Notes on a 92-residue minibinder against calpastatin

A phenylalanine in an exposed loop of the target stands out at this site. The target is a bacterial protein annotated as calpastatin, from Bacteroidota, and the binder is a 92-residue minibinder that lays a sheet and a helix against it. Both the structures and the verdicts on binding here are computed, and nothing has been measured in the laboratory.

Target sequence: MAYANNDLTRFLDAQNKLYLTAYSELQKGKKETHWMWFIFPQIKGLGKSTIAKYYALADLKEAEDFLNHPILAKHLIEICKVLLEYKTKSIEAILGELNARKLRSSMTLFSQTENADPIFQEILDVFFLGFSDPLTLAGIAEPEIAMAS
Starting binder sequence: MEKLEKLLKKLLEKYKEKKEKGEEPIYVRETLGKVTLTLGQNKGEFYLKVKKKRKIFVAFWDGKKSFKNLKEKPTLEKIKEVGEKLLKEVEK

Predicted structure:
């Protein structure tokens, strides 16, 4: 058992403390406390703070590992379903402008995983008119040969 | 590769129509077999994505600074040129 090598443990530890709080706040239609980083993780390179880097996912593979974890996957799907109950409300009214951008980034990342649950794209369609986060796409894209432009 | 280049042309025609109508955000998608092309534009940000399974190639411009593989606001001619290059990469 490689206890020291389980990077997803950081999410389990944080969610064990705060997932029910996050779920309850979103059920009431308003985020009030701090939990975005470990409930809606982003690809590395977007956030600059220590906490953003700590919860950043390294690549598509770690995002797929997150979705293969029975607890983390269950929680992510459940909390996305709660958000979808507010289809007619502005996502900025629920999360605030900064955290709405974090949600778009997170949903873009998970929507690109192999065999992704369609709920991630549904969040993008409902709250962001389908528009993906281009910085997330750049962070997961294949390395490119330099383009002469 | 000829069918994929026609797919890119179809995508760009959709984009041009929405752009001329002043629509924003713009999000257009075309798929042929295992290849998906996506183009998004909103509030000065732009991306063109070519995906085949886990292979994802993206060209993007952030509206405020030139970095990554687009150094300036793209014209339709530049988008087509970049799209053709990305289609060749995804088929390798």
């Amino acid at each position: 058992m490689a206890y020291a090598n389980n990077d997803l443990t950081r999410f389990l530890d944080a969610q064990n403390k705060l997932y029910l709080t996050a779920y309850s706040e979103l059920q009431k239609g308003k985020k009030e406390t701090h939990w975005m980083w470990f409930i809606f993780p982003q690809i590395k390179g977007l956030g600059k703070s220590t906490i953003a880097k700590y919860y950043a996912l390294a690549d598509l593979k770690e995002a797929e590992d997150f979705l293969n974890h029975p607890i983390l996957a269950k929680h992510l799907i459940e909390i996305c379903k709660v958000l979808l109950e507010y289809k007619t409300k502005s996502i900025e009214a629920i999360l605030g402008e900064l955290n709405a951008r974090k949600l778009r980034s997170s949903m873009t990342l998970f929507s690109q995983t192999e065999n992704a649950d369609p709920i991630f794209q549904e969040i993008l369609d409902v709250f962001f008119l389908g528009f993906s986060d281009p910085l997330t796409l750049a962070g997961i894209a294949e390395p490119e040969i330099a383009m002469a432009s | 590769m000829e069918k994929l280049e026609k797919l890119l042309k179809k995508l760009l025609e959709k984009y041009k129509e929405k752009k001329e109508k002043g629509e924003e955000p713009i999000y257009v998608r075309e798929t042929l077999g295992k290849v998906t092309l996506t183009l998004g534009q909103n509030k000065g940000e732009f991306y063109l994505k070519v995906k085949k399974k886990r292979k994802i190639f993206v060209a993007f411009w952030d509206g405020k600074k030139s970095f990554k593989n687009l150094k300036e606001k793209p014209t339709l001619e530049k988008i087509k040129e970049v799209g053709e290059k990305l289609l060749k990469e995804v088929e390798k």

That phenylalanine is F131, in a target loop running from L129 to S132. Nearby lie a greasy patch (P134, L137, A138, I140, A141), an acidic pair (E64, E114), the polar Q112, and a tail from E142 to M147. In the starting model, binder strands 3 and 4 cover the loop and the patch, while binder helix 2 reaches I145 and M147. Each variant is built on the template, the best design so far, and its substitutions are kept only if it improves on that template.

The first variant carries I26->H. I26 sits in a binder loop before strand 1 and makes only slight contact with the target's F131. The substitution is predicted to stabilize the complex, so H26 joins the template. H26 now rests against the target's L129, and E45 of the binder gains contact with F131. A plausible reason is that the histidine ring offers a flat surface to the leucine.

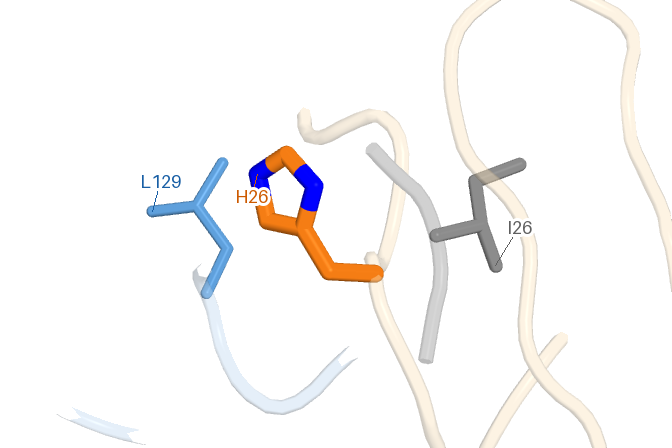
Close-up of I26->H, with the old side chain in gray, the new one in orange and the target's L129 in blue. Each close-up shows one of several predicted models, with close polar atoms joined by dashes; some don't hold up in repeat predictions, and the text doesn't count them.

Next comes K51->T, on binder strand 3. The K51 side chain hydrogen-bonds to the backbone of the target's Q112. Computed binding goes down, and K51 stays. The model gives no reliable placement for T51. Threonine is shorter and uncharged, so it probably cannot replace the lysine's reach to Q112.

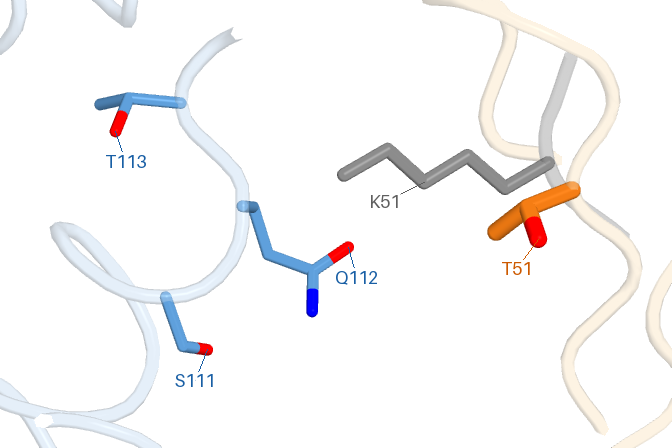
Close-up of K51->T beside the target's S111, Q112 and T113.

The following variant pairs E45->M with R54->H. In the template, E45 on strand 3 lies against the target's F131, and R54, in the loop before strand 4, forms a salt bridge with E64. The modelled interaction gets much weaker, and the template stands. Neither new side chain is placed reliably. Histidine carries less positive charge than arginine, which may cost the pairing with E64, but the two substitutions cannot be separated.

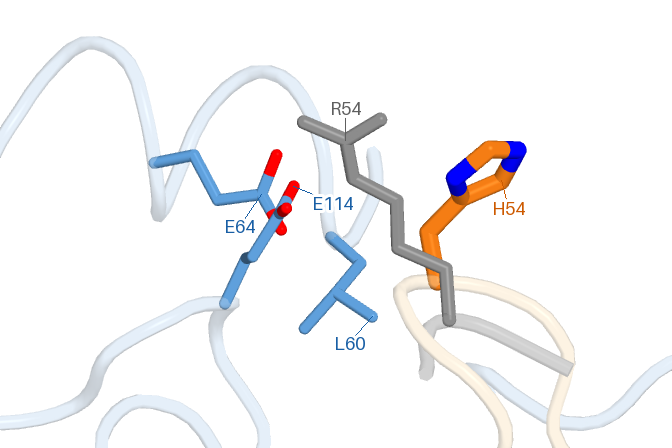
Close-up of R54->H beside the target's L60, E64 and E114.

Now F60->M is combined with L87->I. F60, on strand 4, covers the target's P134, L135 and A138, whereas L87, on helix 2, has no steady target contact. This variant is superior by the score, and both substitutions enter the template. M60 touches P134, L137 and A138, while K68 and N69 gain hydrogen bonds to the target's E142 and E144. Methionine is flexible and nonpolar, which probably suits the patch, though the share owed to I87 is unknown.

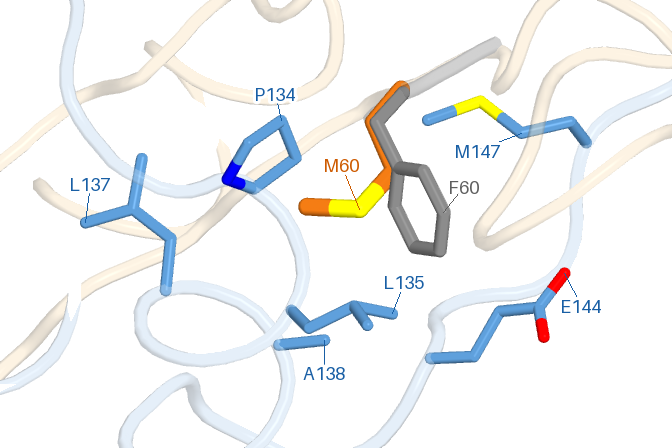
Close-up of F60->M beside the target's P134, L135, L137, A138, E144 and M147.

Q41->V and R54->E are tried together. Q41, on strand 2, only grazes the target's F131. R54 lies along L60 and E64 and forms salt bridges with E64 and E114. The pair is predicted to destabilize the complex and is dropped. V41 still only grazes F131, while E54 sits near E114 with the same negative charge. Repulsion there is the likelier cause, though the pair was not split.

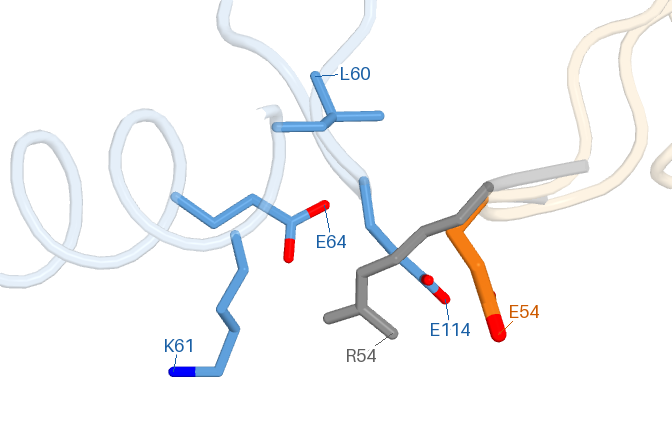
Close-up of R54->E beside the target's L60, K61, E64 and E114.

N69->I is tested alone. N69 is in the loop leading toward helix 2; its backbone hydrogen-bonds to the target's E144, its side chain hydrogen-bonds to the backbone of I145, and it also touches M147. Computed binding falls sharply, so N69 remains. I69 has no dependable position in the model. An isoleucine side chain cannot form hydrogen bonds, which probably explains much of the loss.

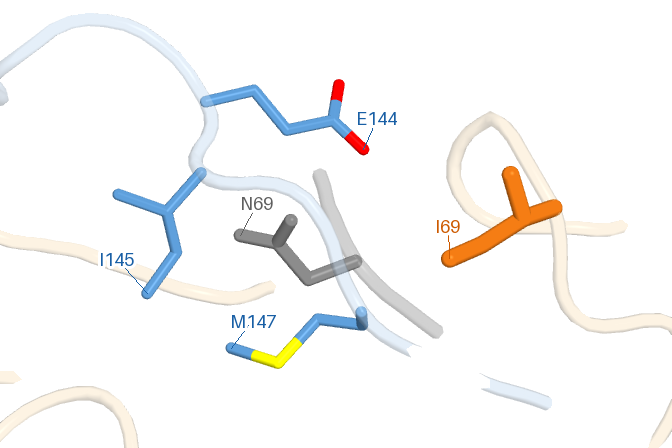
Close-up of N69->I, laid onto the earlier design's pose, beside the target's E144, I145 and M147.

K55->N changes a strand 4 residue whose side chain lies against the target's E142. By the score the variant is far inferior, and K55 is retained. The model does not settle on a position for N55. Asparagine is shorter and has no charge to set against the glutamate, a likely handicap.

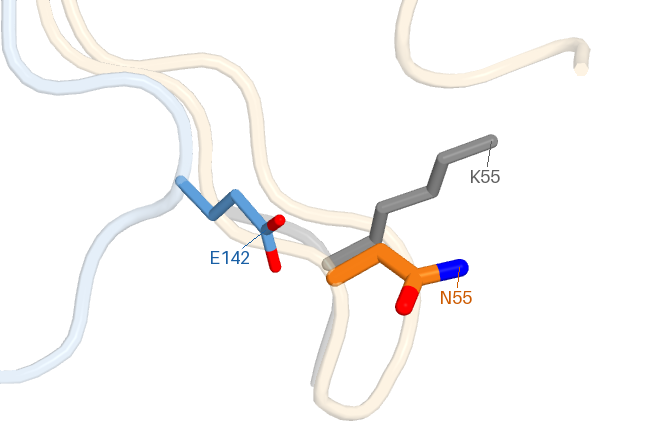
Close-up of K55->N beside the target's E142.

The next variant holds Y47->F and E89->D. Y47, on strand 3, contacts the target's F131, S132 and L137, and its side chain hydrogen-bonds to S132, backbone included. E89, on helix 2, touches I145. The modelled interaction gets much weaker, and neither substitution is kept. Both new residues lack a trustworthy placement. Phenylalanine keeps the ring but loses the hydroxyl, and so the hydrogen bonds to S132; how much E89->D adds is not known.

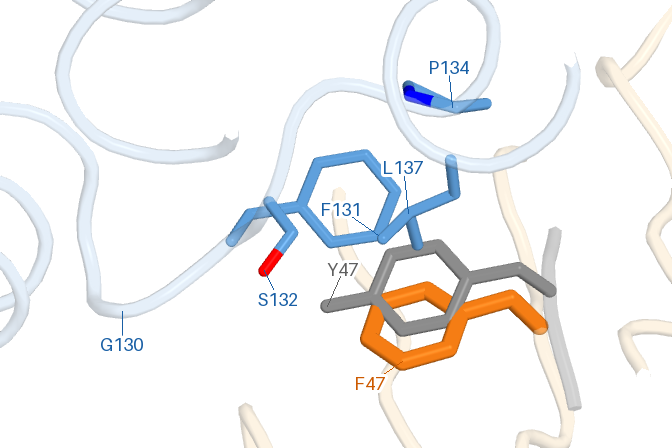
Close-up of Y47->F beside the target's G130, F131, S132, P134 and L137.

I56->T is a single substitution on strand 4. I56 covers the target's I140 and A141, and its backbone pairs with that of E142. The variant is predicted to destabilize the complex strongly, and the template keeps I56. T56 is not placed with any confidence. Threonine is smaller and more polar, so it is probably a poorer match for the greasy surface.

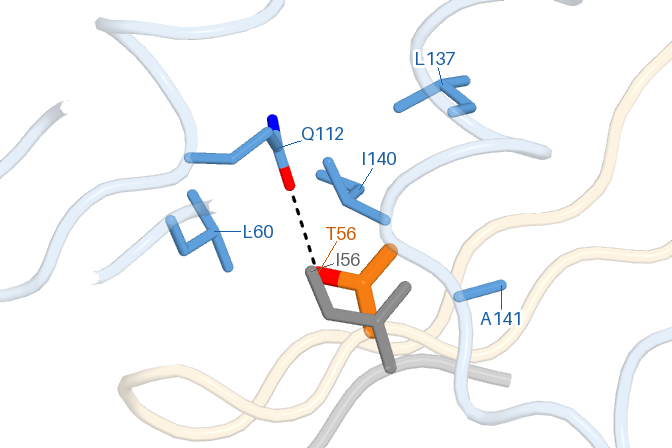
Close-up of I56->T beside the target's L60, Q112, L137, I140 and A141.

M60->I is joined with K71->R. M60 covers the target's P134, L137 and A138, and K71, in a loop, has no steady target contact. Computed binding goes up, and the template now carries I60 and R71. I60 keeps P134 and A138 but loses L137, while R71 forms a salt bridge with E144. K51 also gains a hydrogen bond to the Q112 side chain. The new charge pairing may help, but the score does not say which substitution matters.

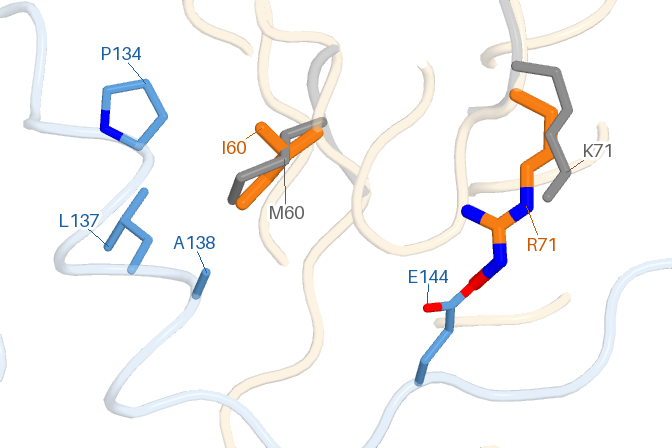
Close-up of M60->I and K71->R beside the target's P134, L137, A138 and E144.

Y47->L is paired with K68->A. Y47 still touches F131, S132 and L137 and hydrogen-bonds to S132; the K68 side chain hydrogen-bonds to the backbone of the target's E142 and lies against E144. The result is far inferior by the score, and the template is unchanged. L47 reaches only L137, and A68 has no steady contact. Leucine has neither ring nor hydroxyl, and alanine is too short to replace the lysine, so either loss could contribute.

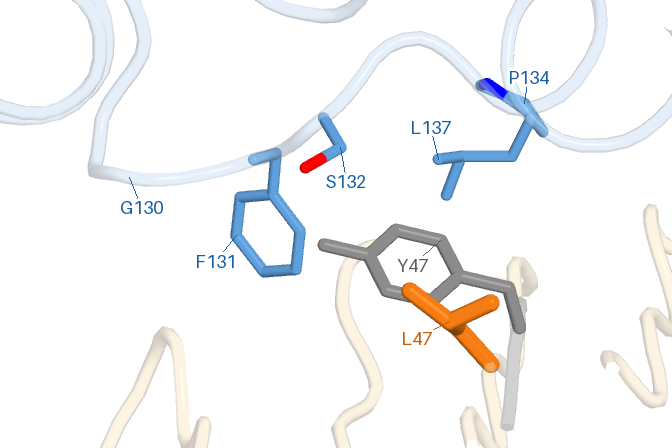
Close-up of Y47->L beside the target's G130, F131, S132, P134 and L137.

K49->Y and N69->Q come together. K49, on strand 3, hydrogen-bonds to the target's Q112, and N69 holds E144 and I145 as before. Computed binding drops a long way, and both originals stay. Y49 keeps the bond to Q112 and adds contact with L137, but Q69 has no steady target contact. Glutamine has the same amide on a longer side chain, so the extra length may be what disrupts the fit.

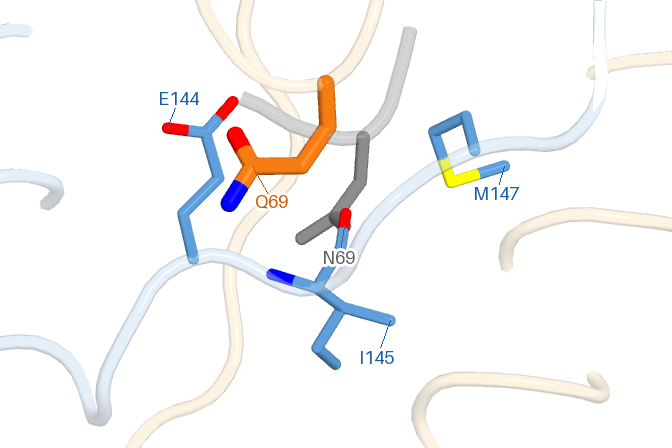
Close-up of N69->Q beside the target's E144, I145 and M147.

N42->D is made with F57->I. N42, on strand 2, lies against the target's F131, and F57, on strand 4, covers E142 and I145. The pair is predicted to destabilize the complex severely and is not carried forward. Neither D42 nor I57 can be placed reliably. The first adds a negative charge beside a greasy ring and the second gives up an aromatic one; either could hurt, and nothing here isolates them.

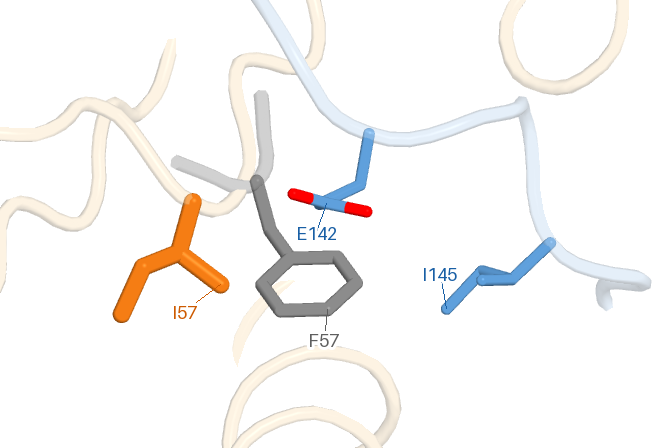
Close-up of F57->I, laid onto the earlier design's pose, beside the target's E142 and I145.

Q41->W is combined with I60->M. Q41 grazes F131, and I60 covers P134 and A138. The modelled interaction gets stronger, so W41 and M60 enter the template. M60 regains L137, yet W41 still only grazes F131. E24, P25 and H26 gain contacts around L129 and D125, while R54 loses its salt bridge with E114 but keeps E64. The contacts do not show how the tryptophan might help, and the credit stays shared.

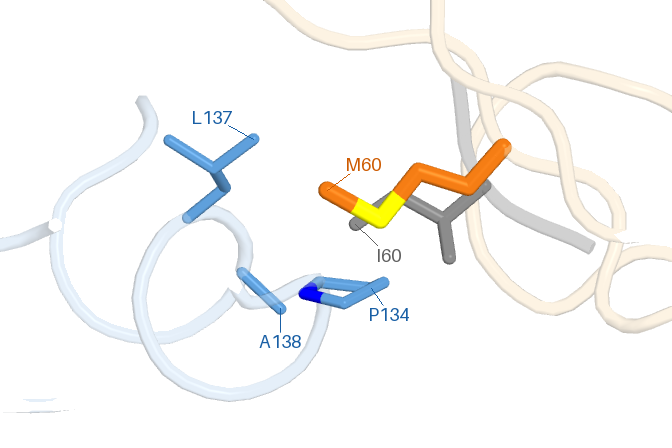
Close-up of I60->M beside the target's P134, L137 and A138.

K49->F is tried with F67->Y. K49 hydrogen-bonds to Q112 and lies against it; F67, in a loop, only brushes P134 and A138. The score is practically unchanged, and the template is kept. F49 touches Q112 and L137, and Y67 still brushes the patch. Greasy contact with L137 may offset the lost hydrogen bond.

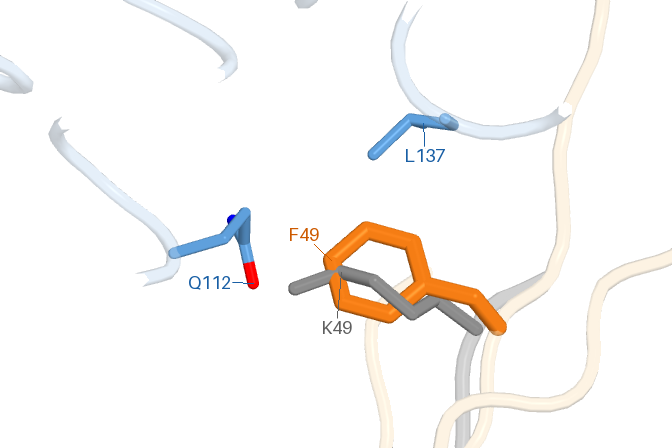
Close-up of K49->F beside the target's Q112 and L137.

Y47->S is paired with K55->H. Y47 makes its usual contacts with F131, S132 and L137, and K55 lies against E142. The variant is far inferior by the score, and the template stands. S47 has no steady target contact, whereas H55 hydrogen-bonds to E142. Serine has a hydroxyl but is small and lacks the ring, so the loss of Y47 is a likely cause, though K55->H may share in it.

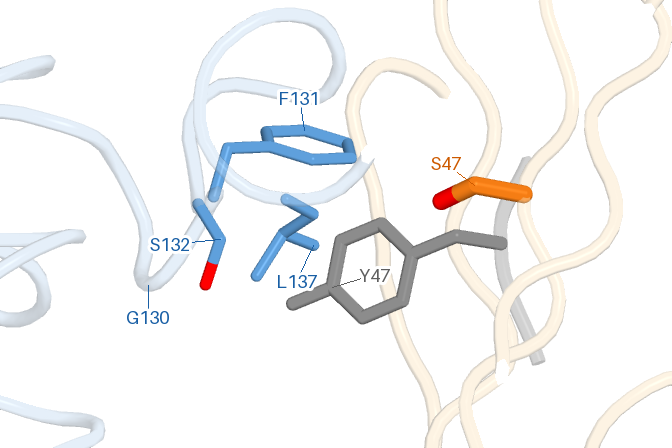
Close-up of Y47->S beside the target's G130, F131, S132 and L137.

The overall best is therefore the variant with Q41->W and I60->M. Against the start it carries I26->H, Q41->W, F60->M, K71->R and L87->I, and its computed binding is far higher.

Final binder sequence: MEKLEKLLKKLLEKYKEKKEKGEEPHYVRETLGKVTLTLGWNKGEFYLKVKKKRKIFVAMWDGKKSFKNLREKPTLEKIKEVGEKLIKEVEK

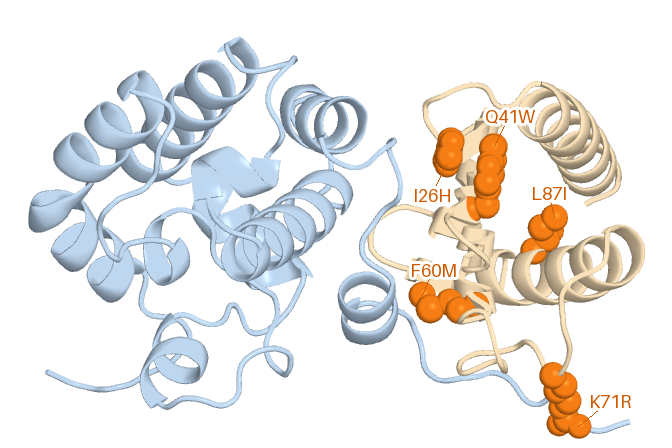
The whole final complex, with the target in pale blue, the binder in pale orange and the side chains that differ from the start as orange spheres.

Taken together, the predictions favor a binder that meets this target as follows. At 47, facing F131 and S132, they favor tyrosine: phenylalanine, leucine and serine each lack its ring, its hydroxyl or both, and all came with large losses, though always beside a second substitution. At 56, against I140 and A141, a greasy isoleucine is favored over threonine. At 60, over P134 and A138, both methionine and isoleucine appear in improved variants, so a flexible or branched nonpolar side chain seems suitable. Positive side chains are favored at 51 near Q112, at 55 beside E142 and at 54 facing E64 and E114, where a negative charge is best avoided. At 69, asparagine is favored for its hydrogen bonds near E144 and I145; isoleucine fails there alone, and glutamine fails in a pair. Position 49 looks more tolerant, since phenylalanine scores about as well as lysine. Histidine at 26, beside L129, is the one gain that comes from a single substitution; the benefits of W41, R71 and I87 remain unseparated from their partners.